# A nanobody against serine acetyltransferase, change by change

The starting design was a 116-residue nanobody modelled against serine acetyltransferase, an enzyme of cysteine biosynthesis. All structures and outcomes here were computed, so read every effect on binding as a prediction.

Target sequence: MDIPTSTRIDGNPIVHHPVGLVISDNAHIENNVQLRQNTTIGVRRSGGPAPRLREGADIGANVVILGGVTVGERATIGAGSVVLIDIPPGAIAVGNPARIVRKDQ

Starting nanobody: QVQLVESGGGLVQPGGRLRLSCAASGFTFRILLMQWYRQSPGTERELVAAIDDDGDYIDYGDSVKGRFTISRDNAKTTVYLEMNSLKPEDTATYYCSAITLYGQYWGRGTQVTVSS

Structure prediction before any mutation:
Amino acid sequence: MDIPTSTRIDGNPIVHHPVGLVISDNAHIENNVQLRQNTTIGVRRSGGPAPRLREGADIGANVVILGGVTVGERATIGAGSVVLIDIPPGAIAVGNPARIVRKDQ
Amino acid sequence: QVQLVESGGGLVQPGGRLRLSCAASGFTFRILLMQWYRQSPGTERELVAAIDDDGDYIDYGDSVKGRFTISRDNAKTTVYLEMNSLKPEDTATYYCSAITLYGQYWGRGTQVTVSS
């Protein structure tokens, strides 16, 4: 697990399997975000904006979240997804590139 | 152990119909999306249809819209693909897939051959 000390974490993320978890120092991880193995949360380009994961977002294994996107409160990201767009609160998104398959939970 | 088992493939004439089934078993965690993919030799797998866990989200590949219908039986954790107006271009191995928080799982596939 590689989380720089400058990464903003607003509480206690829940890390299920920390192997291969990489989070950019510019990322913002809110409270109760769930993270799983082989997941990258980072910038698309050096110096670019990093993702914000809102409270309770549930991130599957083998996920890539890149750029200045927001993963909304309690949103679910299916395993293997590549998230390049904002995900609404409560939504479920899957795929590479990820698409919204359910808008509200 | 988690398992996806496809059935219902076969040989059919152009314009014919087939119904594929995919039975999911051994999953102790939520399945977020069930999908049908197909692949002909020498090509990449192509999304055919998708359905979410309560049936509210349904999507189709452009080449099958209006001819194929995905549905599910939640009591049996089974997903179906009704294939109508079959064309030779629909010939492929059809794979069932399940996306979870932990991985994407695949069945072994069932062959559909559309030929006169």

Residues are numbered sequentially along each chain, not by an antibody scheme.

The nanobody's CDR3 lay along the target's loops. Its T100 and L101 formed backbone hydrogen bonds with target A79 and A61, while the L101 side chain nestled among target R36, D58, G60 and T76. In CDR1, L32 and L33 reached the hydrophobic strand residues I92 and V101 of the target. In CDR2, D52, D53 and D54 formed salt bridges with target R102.

Each mutant was made from, and compared with, the best design so far, called the working design.

## 1. G103→D

G103→D, in CDR3, was predicted to be advantageous. The glycine had grazed target A79, and the aspartate added only a faint touch of target N62. Elsewhere, the binder's L32 and L33 gained contact with target V94, while its Y57 lost a hydrogen bond to target R99. Replacing a flexible glycine may have steadied the loop, but the local contacts explained little. This mutant became the working design.

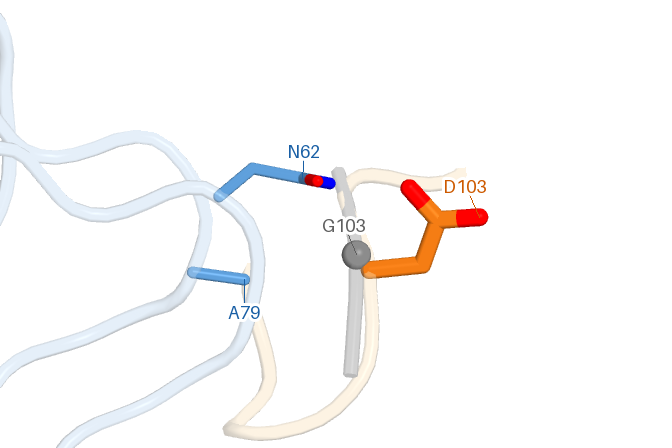
G103→D near target N62 and A79, with the old side chain gray, the new one orange and target residues blue. Each close-up shows one of several predicted models, with close polar atoms joined by dashes; the description keeps to bonds found in a majority of the models.

## 2. D103→V

D103→V gave a far poorer predicted binder. Valine still brushed target A79 but no longer N62, and the binder's L32 came away from target I92 and V94. Merely replacing glycine was evidently not enough; a branched, nonpolar residue may have suited this loop less well. D103 stayed.

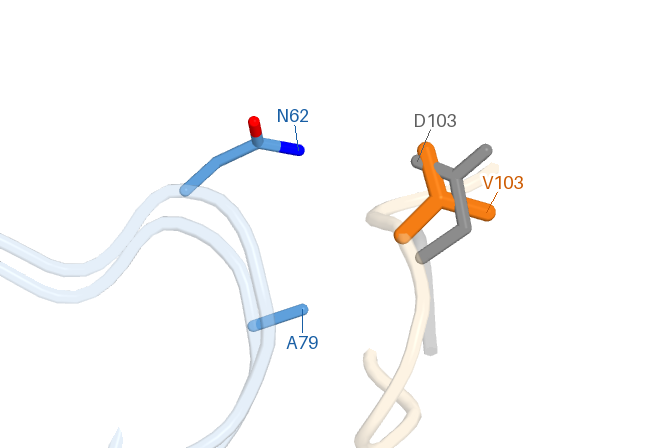
D103→V beside target N62 and A79.

## 3. L32→A, T100→N, D103→W

Combining L32→A in CDR1 with T100→N and D103→W in CDR3 was predicted to be severely damaging. The complex could not be placed reliably, so the new contacts were unknown. Alanine removed most of a side chain that had met target T76, I92 and V94, and the other changes altered the loop bonded to target A79. Any could have been responsible, and none was kept.

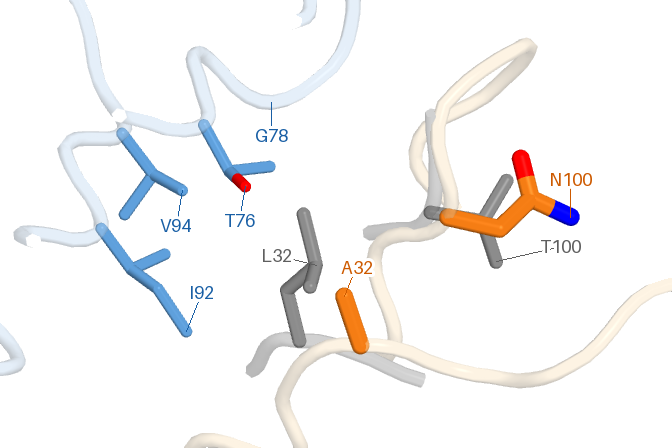
L32→A and T100→N with target T76, G78, I92 and V94.

## 4. L33→Y, Y57→G, I99→V

With L33→Y, Y57→G and I99→V, one in each CDR, the nanobody was less likely to bind, by the model. Y33 reached target V101 as well as V94, and the binder's V99 still met target G78 and V94. Glycine, however, gave up most of Y57's contact with target V101. The binder's L32 also lost target I92 and V94, and its L101 lost target T76. The cost could not be assigned to one change, and the mutant was set aside.

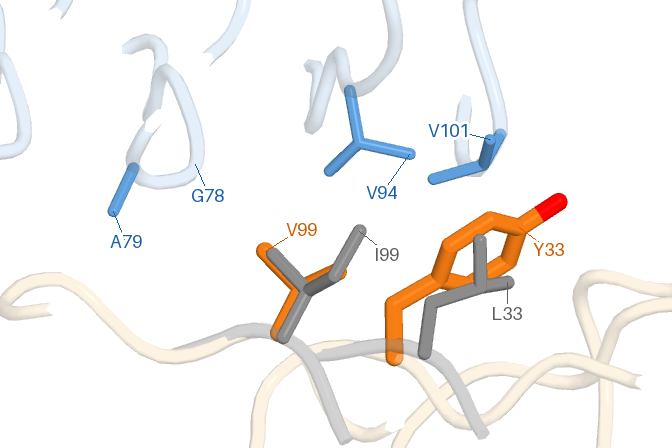
I99→V and L33→Y with target G78, A79, V94 and V101.

## 5. L101→F

The single CDR3 change L101→F was predicted to be highly damaging. Leucine had fitted against target R36, D58 and T76, whereas phenylalanine yielded no dependable arrangement of the complex. Both are hydrophobic, so the rigid ring was probably the wrong size or shape. Leucine was retained.

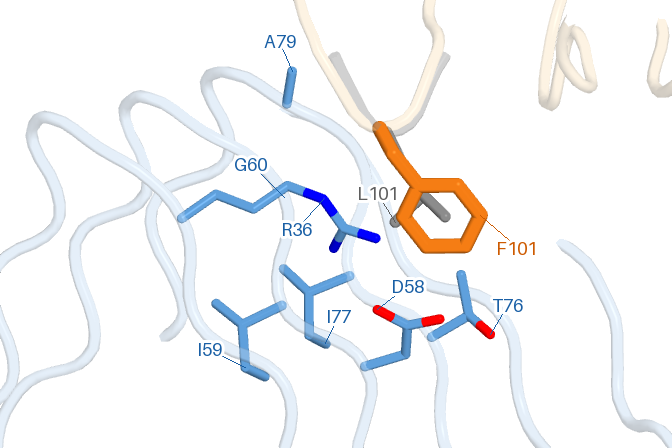
L101→F among target R36, D58, G60 and T76.

## 6. Y57→W, D59→L, L101→I

A much poorer predicted binder came from Y57→W and D59→L in CDR2 with L101→I in CDR3. Tryptophan kept contact with target V101 and added a hydrogen bond to its backbone, but L59 forfeited the aspartate's salt bridge to target R99. I101 traded target T76 for I59 and G60, and the binder's Y102 left target R36. These losses may have outweighed the new bond. The working design stood.

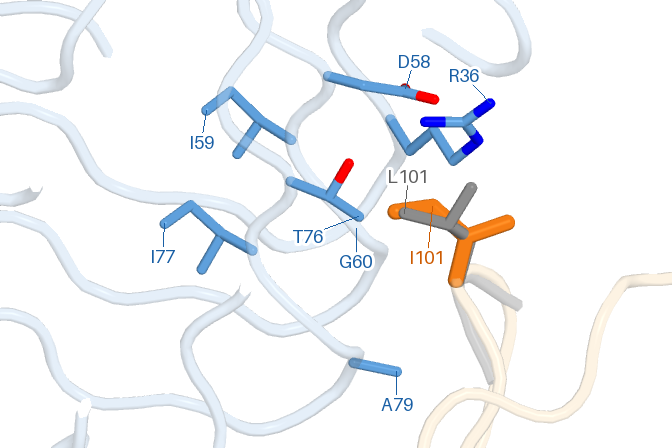
L101→I among target R36, D58, I59, G60 and T76.

## 7. R30→D

R30→D, in CDR1, was predicted to be tolerated, with no clear gain or loss. The arginine had sat near the like-charged target R102. Aspartate removed that pairing but found no lasting partner, while the binder's L33 gained target V101. The apparent repulsion had probably cost little, and R30 remained.

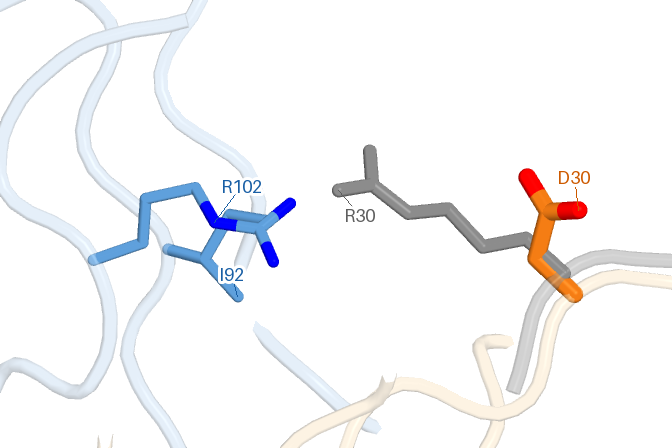
R30→D near target I92 and R102.

## 8. L101→R

By the model, L101→R made binding less likely. Arginine preserved the backbone bond to target A61 and contact with R36 and T76, and it formed a salt bridge with target D58. It also brought a positive charge close to target R36. With both charges lining the site, a neutral leucine seemed the better compromise, and it stayed.

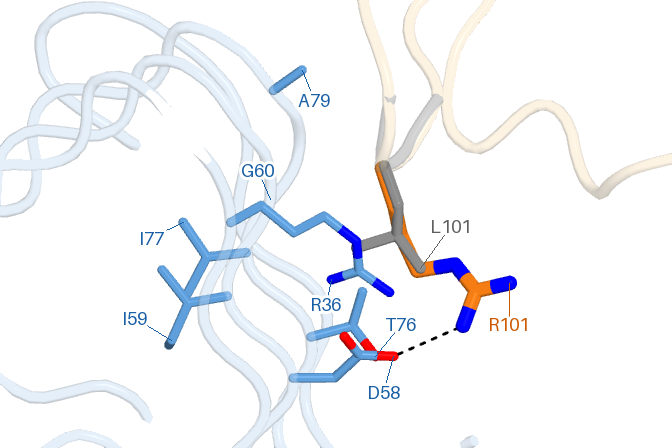
L101→R with target R36, D58 and T76.

## 9. T100→V, L101→K, Y102→F

Three adjacent CDR3 changes, T100→V, L101→K and Y102→F, left the nanobody far less likely to bind, by the model. The original residues had bonded to the backbone of target A79 and A61 and leaned against target R36. The mutant had no trustworthy placement, so the effects of adding a charge and removing two hydroxyls could not be separated. It was discarded.

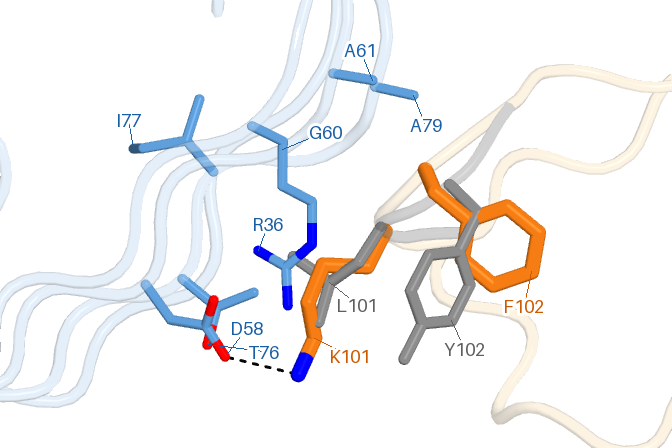
L101→K and Y102→F with target R36, D58, A61 and T76.

## 10. D52→G, D54→Q, I99→V

D52→G and D54→Q in CDR2, with I99→V in CDR3, made a better predicted binder. In the working design D52 had only skimmed target V101 and R102, so glycine sacrificed little. Q54 lay against target R102 without the former salt bridge, and the binder's V99 kept target G78 and V94. Its L33 gained target V101, while L32 lost target V94. These contacts did not account for the improvement. All three changes entered the working design.

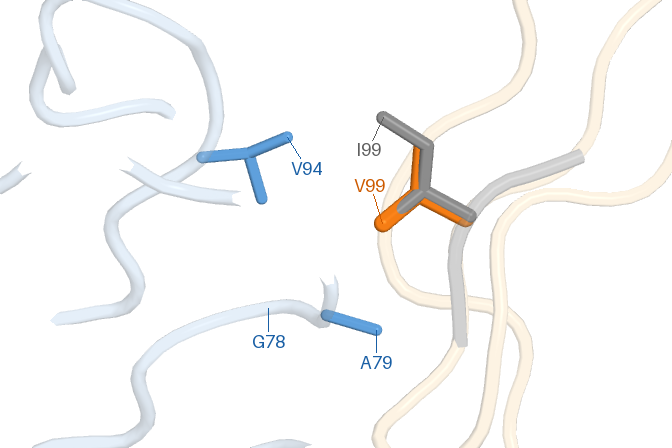
I99→V beside target G78, A79 and V94.

## 11. R30→M, D53→N, L101→E

The set R30→M, D53→N and L101→E, spanning all three CDRs, was predicted to be very damaging. Methionine lost the hydrogen bond that R30 now made to target Q105, and asparagine lost D53's salt bridge to target R102. E101 placed a negative charge near target D58 and shed the leucine's packing against D58, G60 and T76. Each was a plausible cost, and none of the changes was adopted.

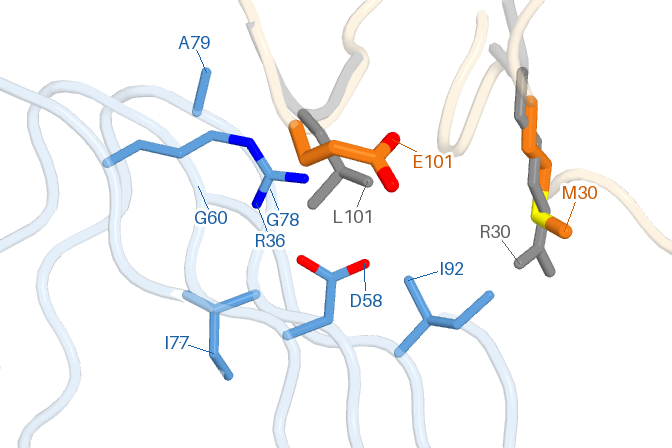
L101→E and R30→M with target R36, D58, G60 and I92.

## 12. L33→Y

On its own, L33→Y in CDR1 produced a far poorer predicted binder. Tyrosine kept the leucine's contacts with target V94 and V101 and added a hydrogen bond to target R99, so the contacts did not explain the drop. Perhaps the ring was too bulky for this patch, which would also fit mutant 4. L33 was kept.

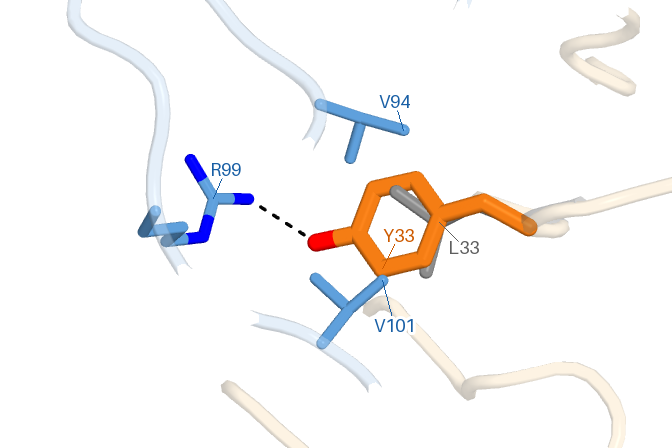
L33→Y with target V94, R99 and V101.

## 13. V99→I

The CDR3 reversion V99→I was predicted to be tolerated, leaving binding about the same. Both branched side chains rested against target G78 and V94. The extra carbon seemed unimportant, suggesting that mutant 10 owed its gain to something else. Valine remained.

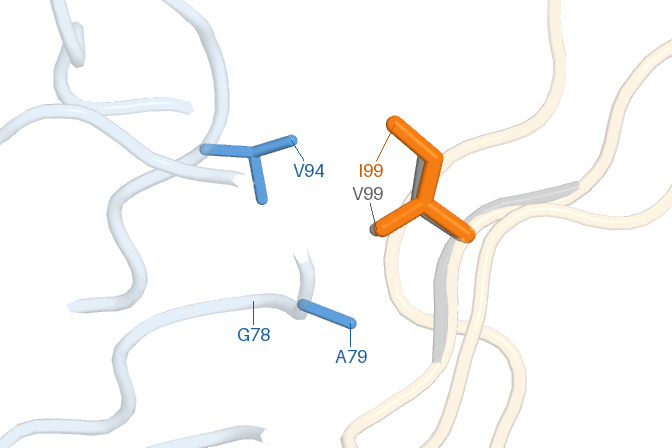
V99→I beside target G78, A79 and V94.

## 14. Q54→D

Restoring the CDR2 aspartate with Q54→D made the nanobody more likely to bind, by the model. Like glutamine, it lay against target R102, but its negative charge also recovered the salt bridge. Together with mutant 13, this pointed to D52→G as the useful part of mutant 10, although that change was never tested alone. This mutant became the working design.

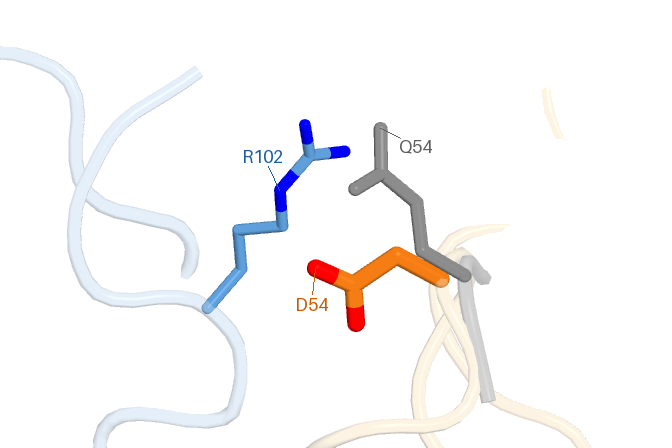
Q54→D next to target R102.

## 15. Y57→L, L101→V, Y102→S

Predicted binding fell sharply with Y57→L in CDR2 plus L101→V and Y102→S in CDR3. L57 still met target V101. The binder's shorter V101 kept target R36 and the backbone bond to A61, but lost D58, G60 and T76. S102 no longer reached target R36. The smaller CDR3 side chains probably left the site underfilled, though no change was isolated. The mutant was dropped.

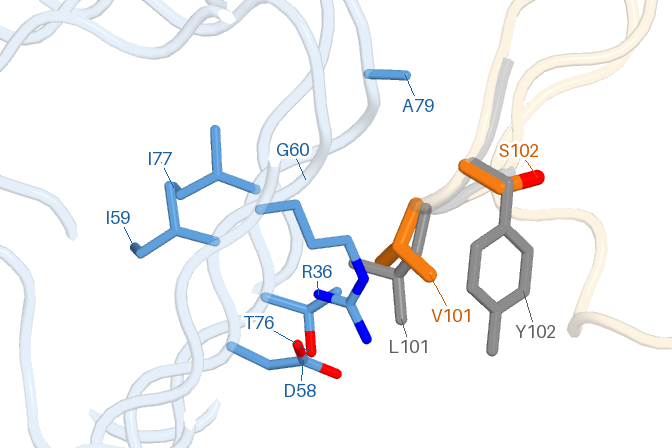
L101→V and Y102→S with target R36, D58, G60 and T76.

## 16. D54→W

D54→W was predicted to be strongly damaging. Tryptophan lay against target R102 but could not form a salt bridge. As with glutamine, contact without charge appeared insufficient, and the ring's bulk may have added to the cost. D54 stayed.

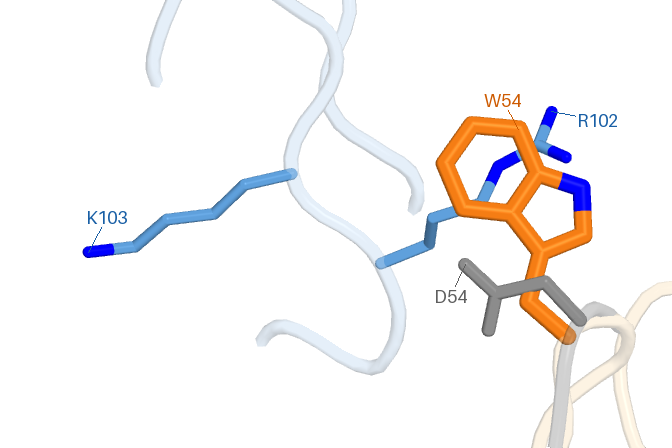
D54→W near target R102 and K103.

## 17. L33→W, L101→E, D103→S

L33→W in CDR1, with L101→E and D103→S in CDR3, was far less likely to bind, by the model. W33 retained target V94 and V101, and S103, like the aspartate, just grazed target A79. E101 again brought like charge near target D58 and lost G60. The binder's Y57 gained target I100, R102 and K103, while its V99 lost target V94. Bulk at 33 and charge at 101 were both suspects, and the working design was unchanged.

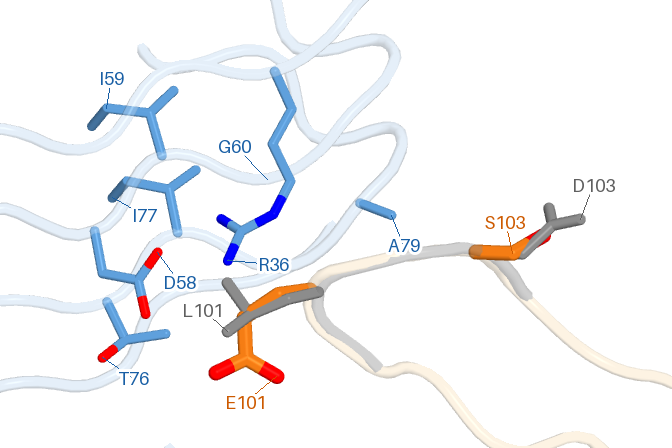
L101→E and D103→S with target R36, D58, T76 and A79.

## The final design

The best design overall was mutant 14, which differed from the start by D52→G, I99→V and G103→D. It was a far better predicted binder than the starting nanobody, with a confidently modelled interface.

Final nanobody: QVQLVESGGGLVQPGGRLRLSCAASGFTFRILLMQWYRQSPGTERELVAAIGDDGDYIDYGDSVKGRFTISRDNAKTTVYLEMNSLKPEDTATYYCSAVTLYDQYWGRGTQVTVSS

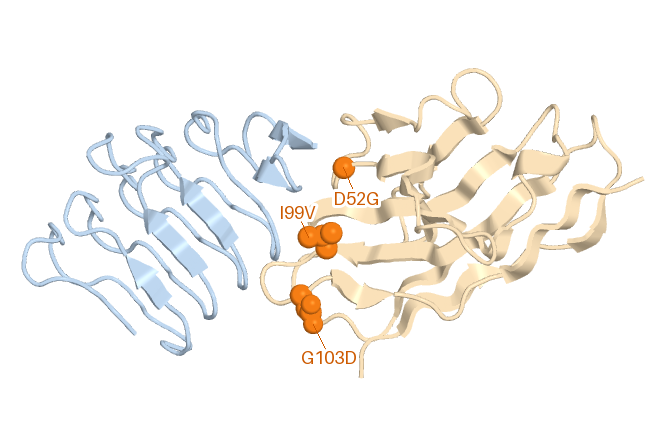
The whole final complex, with the target pale blue, the binder pale orange and side chains that differ from the start as orange spheres.

## What this target wants

At the target's loops, the predictions favored a CDR3 with backbone bonds to target A79 and A61 and a leucine at binder position 101, between target R36 and D58. Every mutant replacing that leucine fared worse, although only phenylalanine and arginine were tested alone. Binder Y102 added contact with target R36, and position 103 preferred aspartate to glycine or valine.

On the strands, the predictions favored medium-sized hydrophobic side chains: binder L32 against target I92, L33 against target V94 and V101, and valine or isoleucine at 99 against target V94. Binder Y57 also covered target V101.

The target's arginines were best met by acids, most clearly binder D54 at target R102. Binder D53 also paired with R102, and D59 with target R99, though neither was changed alone. The aspartate at 52 appeared dispensable, and position 30 accepted either charge.

The predictions argued against aromatic rings at binder positions 33 and 101, charge at 101, and neutralizing D54. An added hydrogen bond or salt bridge did not by itself make a better predicted binder.